The binder, an antibody Fv, covers a helical stretch and the neighboring loops and strands of a STAS/SEC14 domain-containing protein from Hyphomicrobiales. This surface mixes exposed hydrophobic side chains with acidic and basic ones.

Target sequence: MIEVLSAPDNIAAFRVAGTVTASDYDQIIPAIEEKLSDHEDIGILADLTGFEDMTGDALRRDLEYGLSKLGEFHRFKRAAVITDKQ

Starting design: VH: EVQLQESGPGLAKPSQTLSLTCSVTGSSITSDLWNWIRKFPGNKLEYMGYIRYFGLTYYNPSLKSQISITRDTSKNHYYLQLNSVTTEDTATYYCARLNVREFIMDVWGTGTTVTVSS VL: DIVLTQSPASLPVSLGQRATISCRASKSVLQNDDNWMHWYQQKPGQPPKPLIYLGDNLESGVPARFSGSGSGTDFTLNIHPVEEEDAATYYCQHDTSNPWTFGGGTKLEIK

Predicted complex (target, then binder):
């Protein structure tokens, strides 16, 4: 399960709870792409305090998206993760 | 052509930290997903964990208190560290790349055997 | 954890015959029309080699005498006709969810 959080215009922010599935990426990817369309550079904030697991299908969606962005990684200026572990 | 090669000490003593290196050529480790797997005496395989882009890691819960996977992108190497080893950690250790589209580990190193013995 | 149970543990087979290896998952590995089950071959002194991905897809360079079938919890690797070079241990593996696990292996022996 994923929740898109309120954040400054140039930050895509998410809260993750339980198991991340491929359908959660149907919310994540458009939210990131909207920020990228509005700003040259963006930040990512992920609250992982409720994160438990990730399905293989979700991981594949994430890896495929990352591959599609290889030439654009410079546009992700900040990444922050909130966790009570690691 | 992508090639992976493990290197390590061959022999370790109980309670020591085991450190292994996977040297990758033919592809950058800054992309894709890079794995550690081990094979025990008796031919059982155990998935240990991965490191992927942005340095994000996953560890098998059975190893979480012992394992660390890191990388050096300038050398194109990634590493396995296993703390407080016992004789039960005697195994052949493999590094492998995940093929993103097939979701199968398609390129493996040749393996390095580590014996943990007093 | 999803437990993968392979049978048989050892499979003696004559050249030219069919070998059938079973892998049963304790929970379904079917997600969004894909079966997250894979098969590997490992010969002595070599790393595992991918054979079948996502249930029934043949990896590039693998002979057509190998095939995968099944869905959900019950999967089969078939080799027909068996050739001398097929003597190896075969493993199923899932990555449906964490942790990723392997089956216990099936050793194929040529008689």
């Amino acid at each position: 399960m994923i929740e898109v959080l309120s954040a400054p215009d140039n930050i895509a922010a998410f809260r993750v709870a339980g198991t991340v599935t491929a359908s959660d990426y149907d919310q994540i990817i458009p939210a990131i792409e909207e920020k990228l369309s509005d700003h040259e550079d963006i930040g990512i904030l992920a609250d992982l305090t409720g994160f438990e697991d990730m399905t293989g299908d979700a991981l594949r969606r994430d890896l495929e998206y990352g591959l599609s962005k290889l030439g654009e990684f410079h546009r992700f200026k900040r990444a922050a993760v909130i966790t009570d572990k690691q | 052509e992508v090639q992976l090669q493990e290197s390590g000490p061959g022999l370790a003593k109980p309670s020591q930290t085991l450190s292994l290196t996977c040297s990758v050529t033919g592809s950058s480790i800054t992309s894709d997903l890079w794995n550690w797997i081990r094979k025990f005496p008796g031919n059982k395989l155990e998935y240990m964990g991965y490191i992927r882009y942005f340095g994000l890691t996953y560890y098998n819960p059975s190893l979480k208190s012992q394992i660390s996977i890191t990388r050096d992108t300038s050398k194109n190497h990634y590493y396995l560290q296993l703390n407080s080893v016992t004789t039960e950690d005697t195994a052949t250790y493999y590094c492998a790349r995940l093929n993103v589209r097939e979701f199968i580990m398609d390129v493996w190193g040749t393996g390095t055997t580590v014996t943990v013995s007093s | 954890d999803i437990v993968l149970t392979q049978s048989p543990a050892s499979l003696p087979v004559s050249l030219g015959q069919r070998a059938t290896i079973s892998c049963r998952a304790s929970k379904s590995v079917l997600q969004n029309d894909d079966n997250w089950m894979h098969w590997y071959q490992q010969k002595p002194g070599q790393p595992p080699k991918p054979l079948i991905y996502l249930g029934d897809n043949l990896e590039s360079g693998v002979p057509a005498r190998f095939s995968g079938s099944g869905s959900g919890t019950d999967f089969t690797l078939n080799i027909h006709p068996v050739e001398e070079e097929d003597a190896a241990t075969y493993y199923c593996q899932h990555d449906t969810s964490n942790p990723w696990t392997f089956g216990g292996g099936t050793k194929l022996e040529i008689k």

The structures and binding effects described here, however plausible, are computed predictions and not measurements. Binder residues carry HC (heavy chain) or LC (light chain), numbered sequentially along each chain, and residues without a prefix are the target's. Each round mutates the working design, the best so far, and is compared with it.

## Round 1

We begin with HC R52Y + LC M37L. HC R52, in CDR-H2, forms a salt bridge with D62 and packs against L59 and L63, while LC M37 has no stable contact. Predicted affinity for the target worsens. Tyrosine keeps the packing but cannot pair charges with D62, which probably explains the loss.

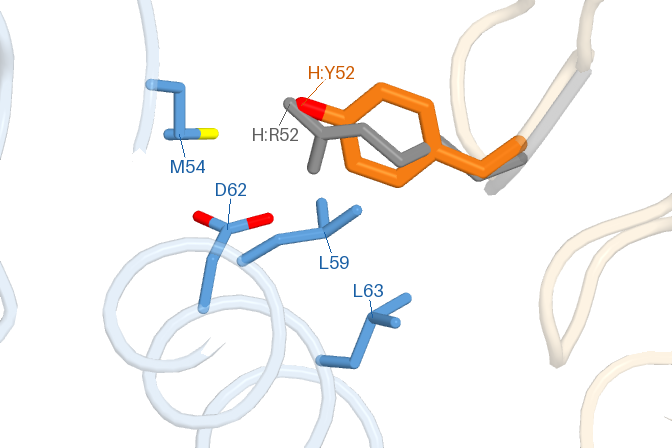
HC R52Y near L59, D62 and L63, with the old side chain gray, the new one orange and target residues blue. Dashes in these pictures mark polar contacts in a single prediction; the description keeps to bonds found in a majority of the models.

## Round 2

HC R52G + LC W36F changes the same arginine and a CDR-L1 tryptophan lying against G56, D57 and R60. Given these mutations, the binder is predicted to bind far worse. No reliable pose emerges. Glycine, which removes both charge and bulk, is the likelier culprit.

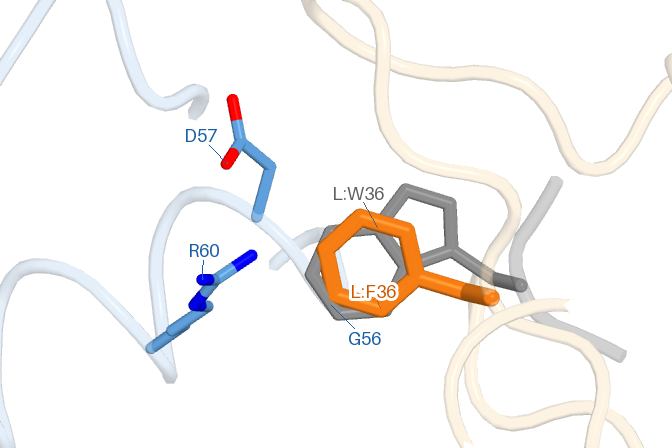
LC W36F beside G56, D57 and R60.

## Round 3

Next comes HC S31P + HC F103Y + LC S97G. HC S31 touches L70, HC F103 in CDR-H3 rests on G56, L59 and R60, and LC S97 grazes D53, M54 and G56. Owing to these mutations, the modelled complex weakens sharply. Its pose is too uncertain to show whether altered loop flexibility or the added hydroxyl is responsible.

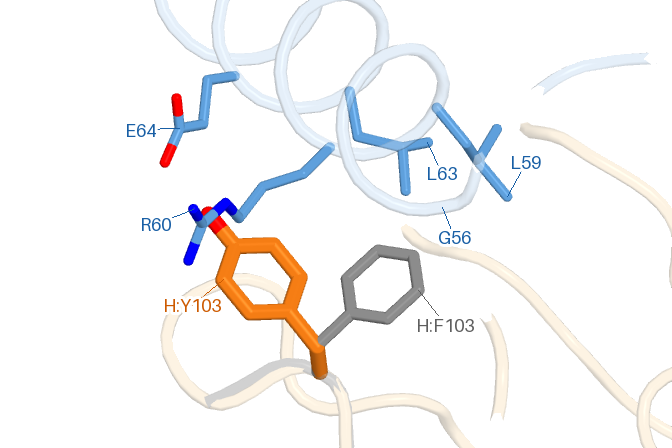
HC F103Y, overlaid on the working design's pose, near G56, L59 and R60.

## Round 4

HC R101L + HC F103L replaces that phenylalanine and a nearby arginine that just reaches R60. Predicted affinity falls steeply. Again the binder cannot be placed with confidence, so contacts offer no explanation.

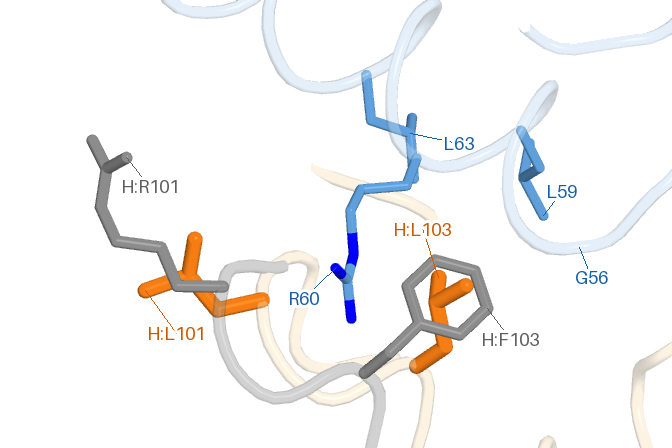
HC R101L + HC F103L near G56, L59, R60 and L63.

## Round 5

HC R52K + LC N32S alters the salt bridge partner of D62 and an asparagine hydrogen-bonded to D57. With this pair, the binder is predicted to bind better, and it becomes the working design. Both polar links survive, and HC F54 gains packing on F76. Slimmer side chains may make the same bonds with less crowding, though neither mutation can be credited alone.

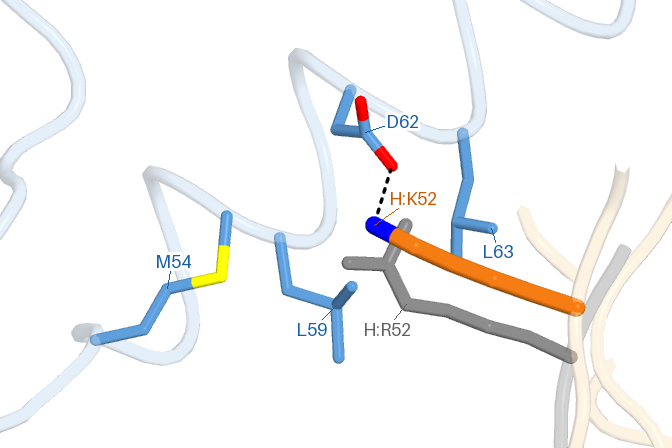
HC R52K near L59, D62 and L63.

## Round 6

In HC L56I + LC T96S, the leucine only brushes V81, and the CDR-L3 threonine hydrogen-bonds to G56, backbone to backbone. The modelled complex strengthens, so both mutations carry forward. Serine preserves the bond and isoleucine makes no lasting contact, leaving the gain unexplained.

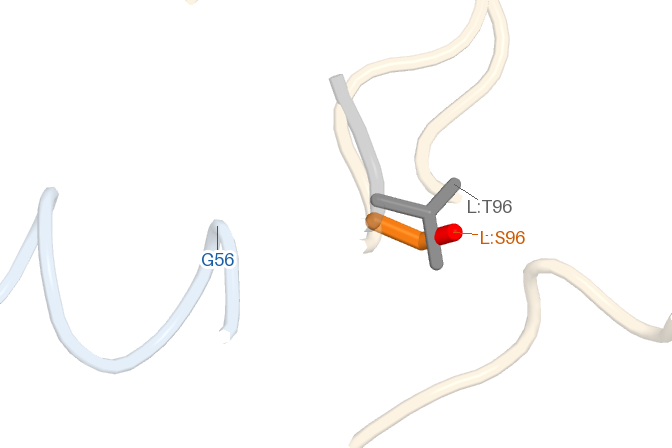
LC T96S beside G56.

## Round 7

We try HC Y50I + HC F54I + LC S97N. HC Y50 packs on L59, HC F54 meets F73 and F76, and LC S97 sits at the edge of the target's loop. Predicted affinity drops sharply. HC I50 and HC L33 both miss L59, HC I54 retains only F73, and HC Y53 shifts off D62. Losing the rings may unsettle how CDR-H2 sits on the helix.

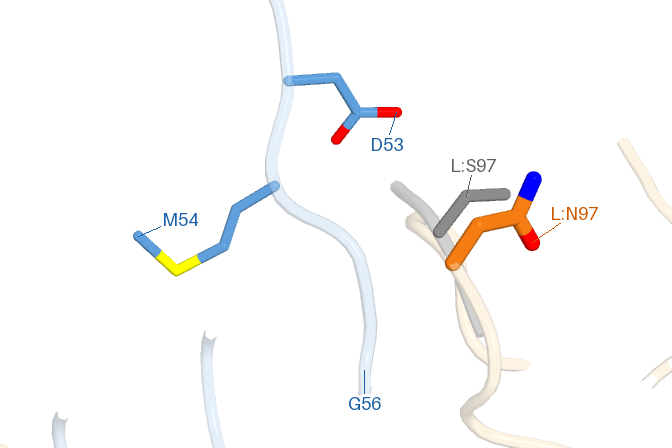
LC S97N near D53, M54 and G56.

## Round 8

The mutations are HC Y53I + HC L98Q + LC S32G. HC Y53 hydrogen-bonds to D62 and packs on it, L63, G66 and F73. HC L98 skims L63, and LC S32 bonds to D57. This variant is expected to bind worse. Isoleucine keeps only F73, and the other two lose touch, so missing hydrogen bonds to the aspartates are a plausible cause.

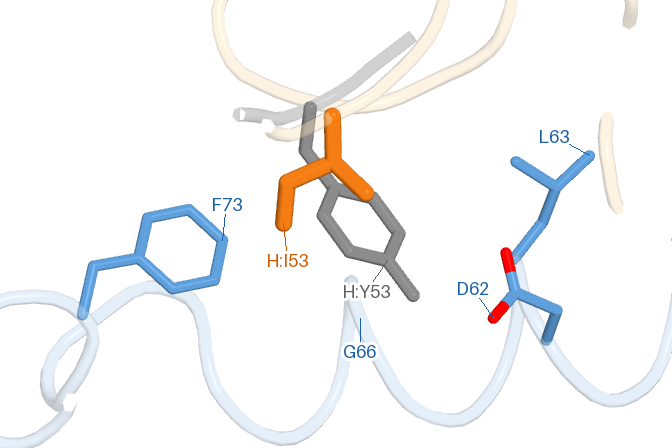
HC Y53I near D62, L63, G66 and F73.

## Round 9

HC Y50E + HC F54M + LC D95G replaces the rings on L59 and on F73 and F76, along with an aspartate whose backbone bonds to G56. Owing to this set, the modelled complex weakens greatly. HC E50 loses L59, HC M54 merely grazes A79, and LC G95 loses the bond. Glutamate probably suits the leucine surface poorly, and LC D34 now lies near the like-charged D57.

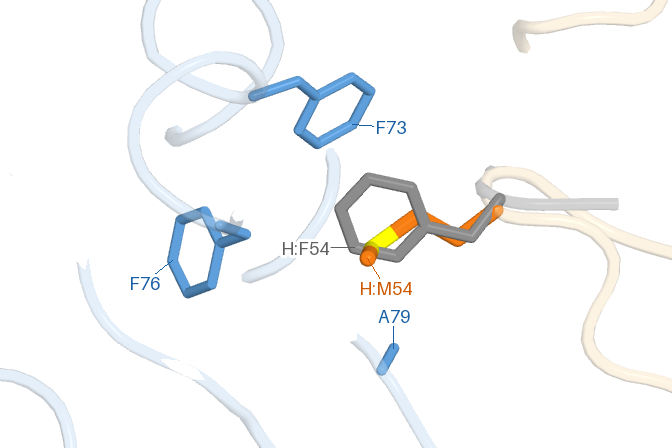
HC F54M near F73, F76 and A79.

## Round 10

HC Y53K + HC F54Y changes the neighboring rings that face D62 and the target's phenylalanines. Predicted affinity worsens. Lysine gains a salt bridge with D62 but gives up the ring's packing, while HC Y54 rests on A79 instead. Beside HC K52, a second positive charge may add too little to compensate.

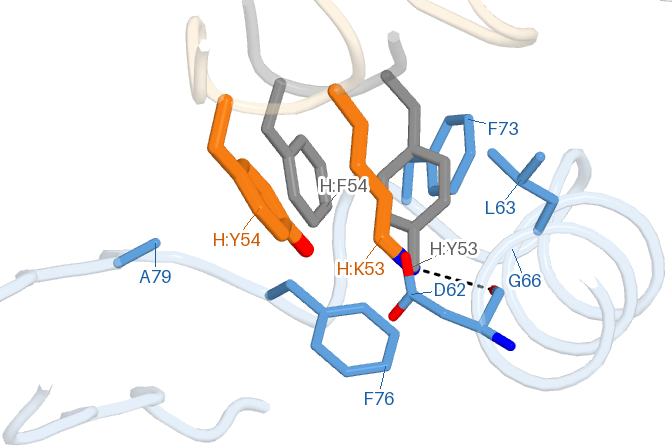
HC Y53K + HC F54Y near D62, F73, F76 and A79.

## Round 11

HC Y53H + HC Y58L + LC W36F changes the tyrosine on D62, a tyrosine with no stable contact, and the tryptophan over G56, D57 and R60. The binder is expected to bind better, and this becomes the working design.

Histidine still bonds to D62 and packs on it, and LC F36 keeps the tryptophan's partners. HC L58 now reaches F51, HC I56 packs on V81 and HC F54 settles on A79. This added hydrophobic coverage may supply the gain. The result also supports blaming glycine in round 2.

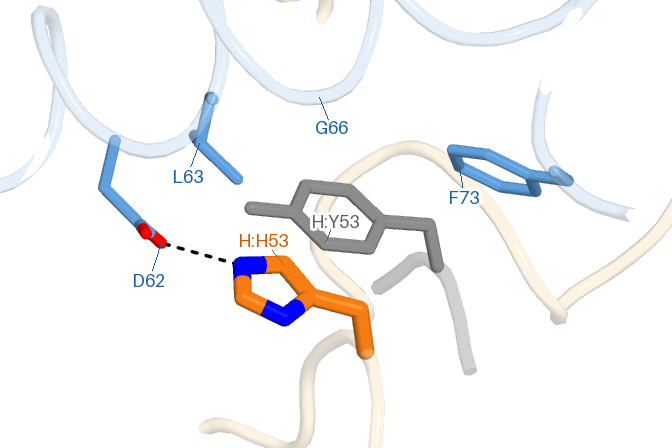
HC Y53H near D62, L63, G66 and F73.

## Round 12

HC Y50V + HC H53D + HC I56T alters the contacts with L59, with D62, and with L48 and V81, respectively. The modelled complex weakens markedly. Valine misses L59, threonine hardly reaches L48, and aspartate sits close to D62. Charge repulsion and lost packing probably compound each other.

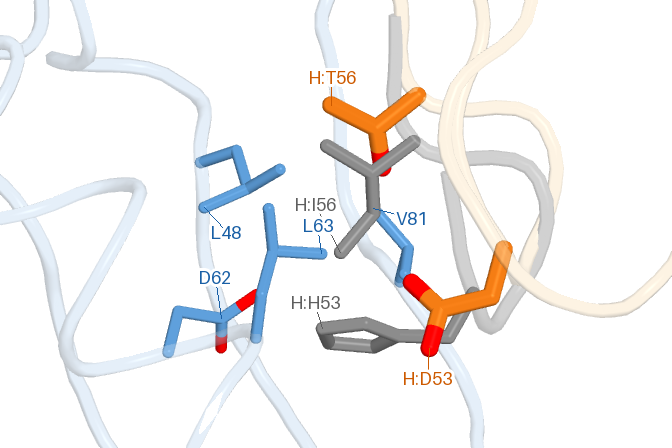
HC H53D + HC I56T near L48, D62, L63 and V81.

## Round 13

HC G55D + HC M105L changes two residues with no stable target contact. Predicted affinity is about maintained, and the working design stands. Neither replacement engages the target, which likely explains the tolerance, although HC H53 loses its packing on D62.

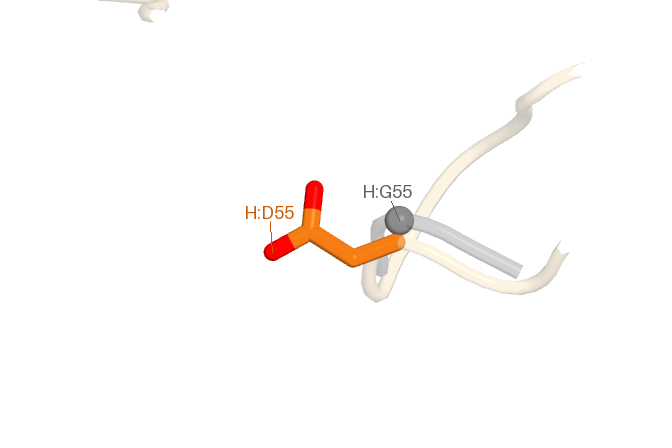
HC G55D, with no target residue close enough to draw.

## Round 14

HC K52R + LC S32T + LC S97R changes the partners of D62 and D57, plus the serine skirting D53. Given these, the binder is expected to bind worse. HC R52 keeps the salt bridge, LC T32 keeps its hydrogen bond, and LC R97 adds a salt bridge with D53. However, HC H53 loses D62 entirely, perhaps crowded out by the larger arginine next door.

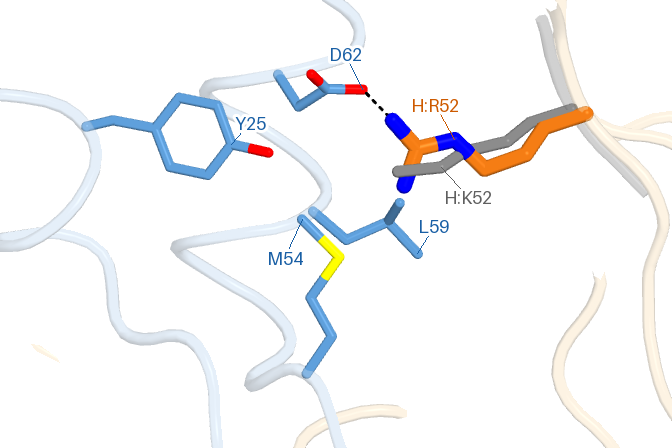
HC K52R near M54, L59 and D62.

## Round 15

HC F54L + HC F103L replaces the rings on A79 and on G56, L59 and R60. The modelled complex holds about as before, so we keep the working design. The leucines retain A79 and R60, respectively, while other packing thins, including HC Y50 on L59. Hydrophobic bulk may suffice here, which suggests HC R101L contributed to the loss in round 4.

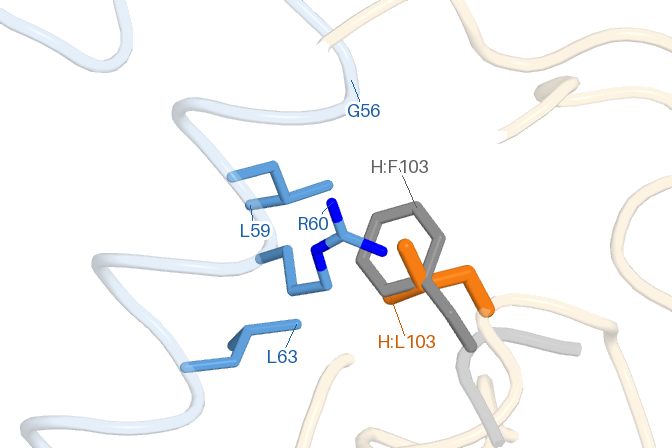
HC F103L near G56, L59, R60 and L63.

## Round 16

We test HC V100I + LC F36G + LC N98F. The valine packs on L63 and E64, the phenylalanine covers G56, D57 and R60, and the asparagine's backbone bonds to D53. Predicted affinity worsens greatly. Isoleucine trades E64 for L67 and the D53 bond persists, but glycine scarcely reaches R60, and HC F103 slips off G56 and L59. The gap left by the ring is the likeliest cause.

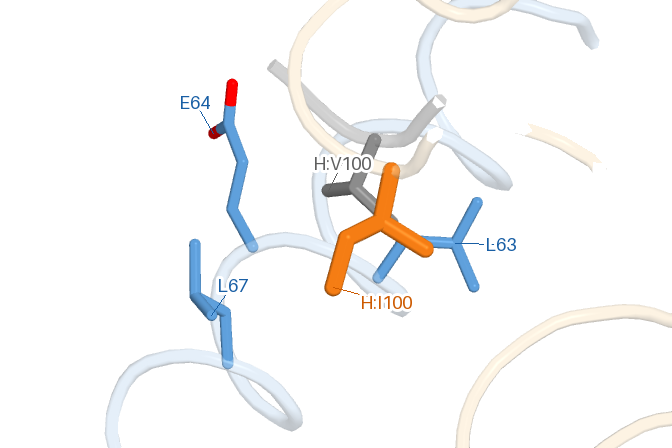
HC V100I near L63, E64 and L67.

## Round 17

In HC Y59R + LC Q31H, the tyrosine lightly touches K85, and the glutamine bonds to the backbone of G56 and D57. The binder is predicted to bind worse. Arginine gains a hydrogen bond and packing at Q86, while histidine packs on D57 without the backbone bonds. A contact at the target's chain end may be a poor exchange for those.

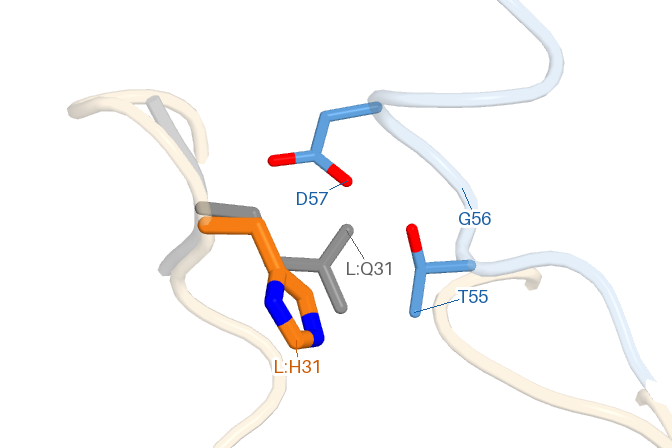
LC Q31H near T55, G56 and D57.

## What the predictions favor

The best design is that of round 11, which carries HC R52K + HC Y53H + HC L56I + HC Y58L + LC N32S + LC W36F + LC T96S. It has a confidently modelled interface and is predicted to bind far better than the start.

Final design: VH: EVQLQESGPGLAKPSQTLSLTCSVTGSSITSDLWNWIRKFPGNKLEYMGYIKHFGITLYNPSLKSQISITRDTSKNHYYLQLNSVTTEDTATYYCARLNVREFIMDVWGTGTTVTVSS VL: DIVLTQSPASLPVSLGQRATISCRASKSVLQSDDNFMHWYQQKPGQPPKPLIYLGDNLESGVPARFSGSGSGTDFTLNIHPVEEEDAATYYCQHDSSNPWTFGGGTKLEIK

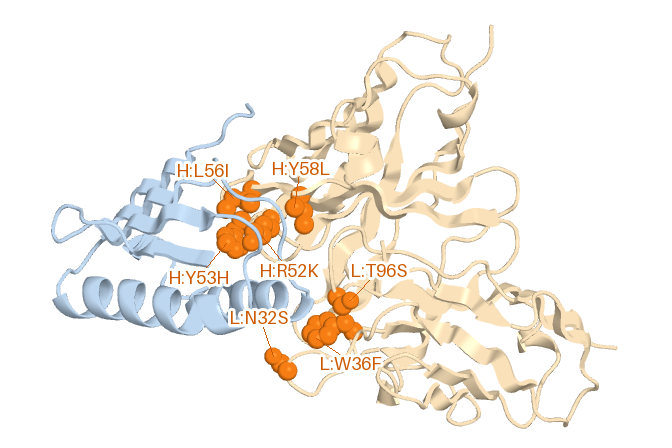
The final complex, with the target pale blue, the binder pale orange and the mutated side chains as orange spheres.

Because mutations came in groups, single-position preferences remain inferences. At D62, the predictions favor a positive charge at HC 52, preferably lysine, beside a hydrogen-bonding ring at HC 53. Along the helix, they favor hydrophobic cover for L59 and L63 from HC L33, HC Y50, HC V100, HC F103 and LC W100. Aliphatic residues at HC 56 and HC 58 suit L48, V81 and F51, and leucine appears tolerable at HC 54 and HC 103.

Around G56, D57 and R60, the favored arrangement is an aromatic ring at LC 36, hydrogen bonds from LC Q31, LC S32 and the CDR-L3 backbone, and a salt bridge from LC D34. The predictions argue against replacing HC Y50 with smaller or acidic residues, putting glycine in place of a contacting side chain, placing an acid next to D62, or adding salt bridges at the expense of existing contacts.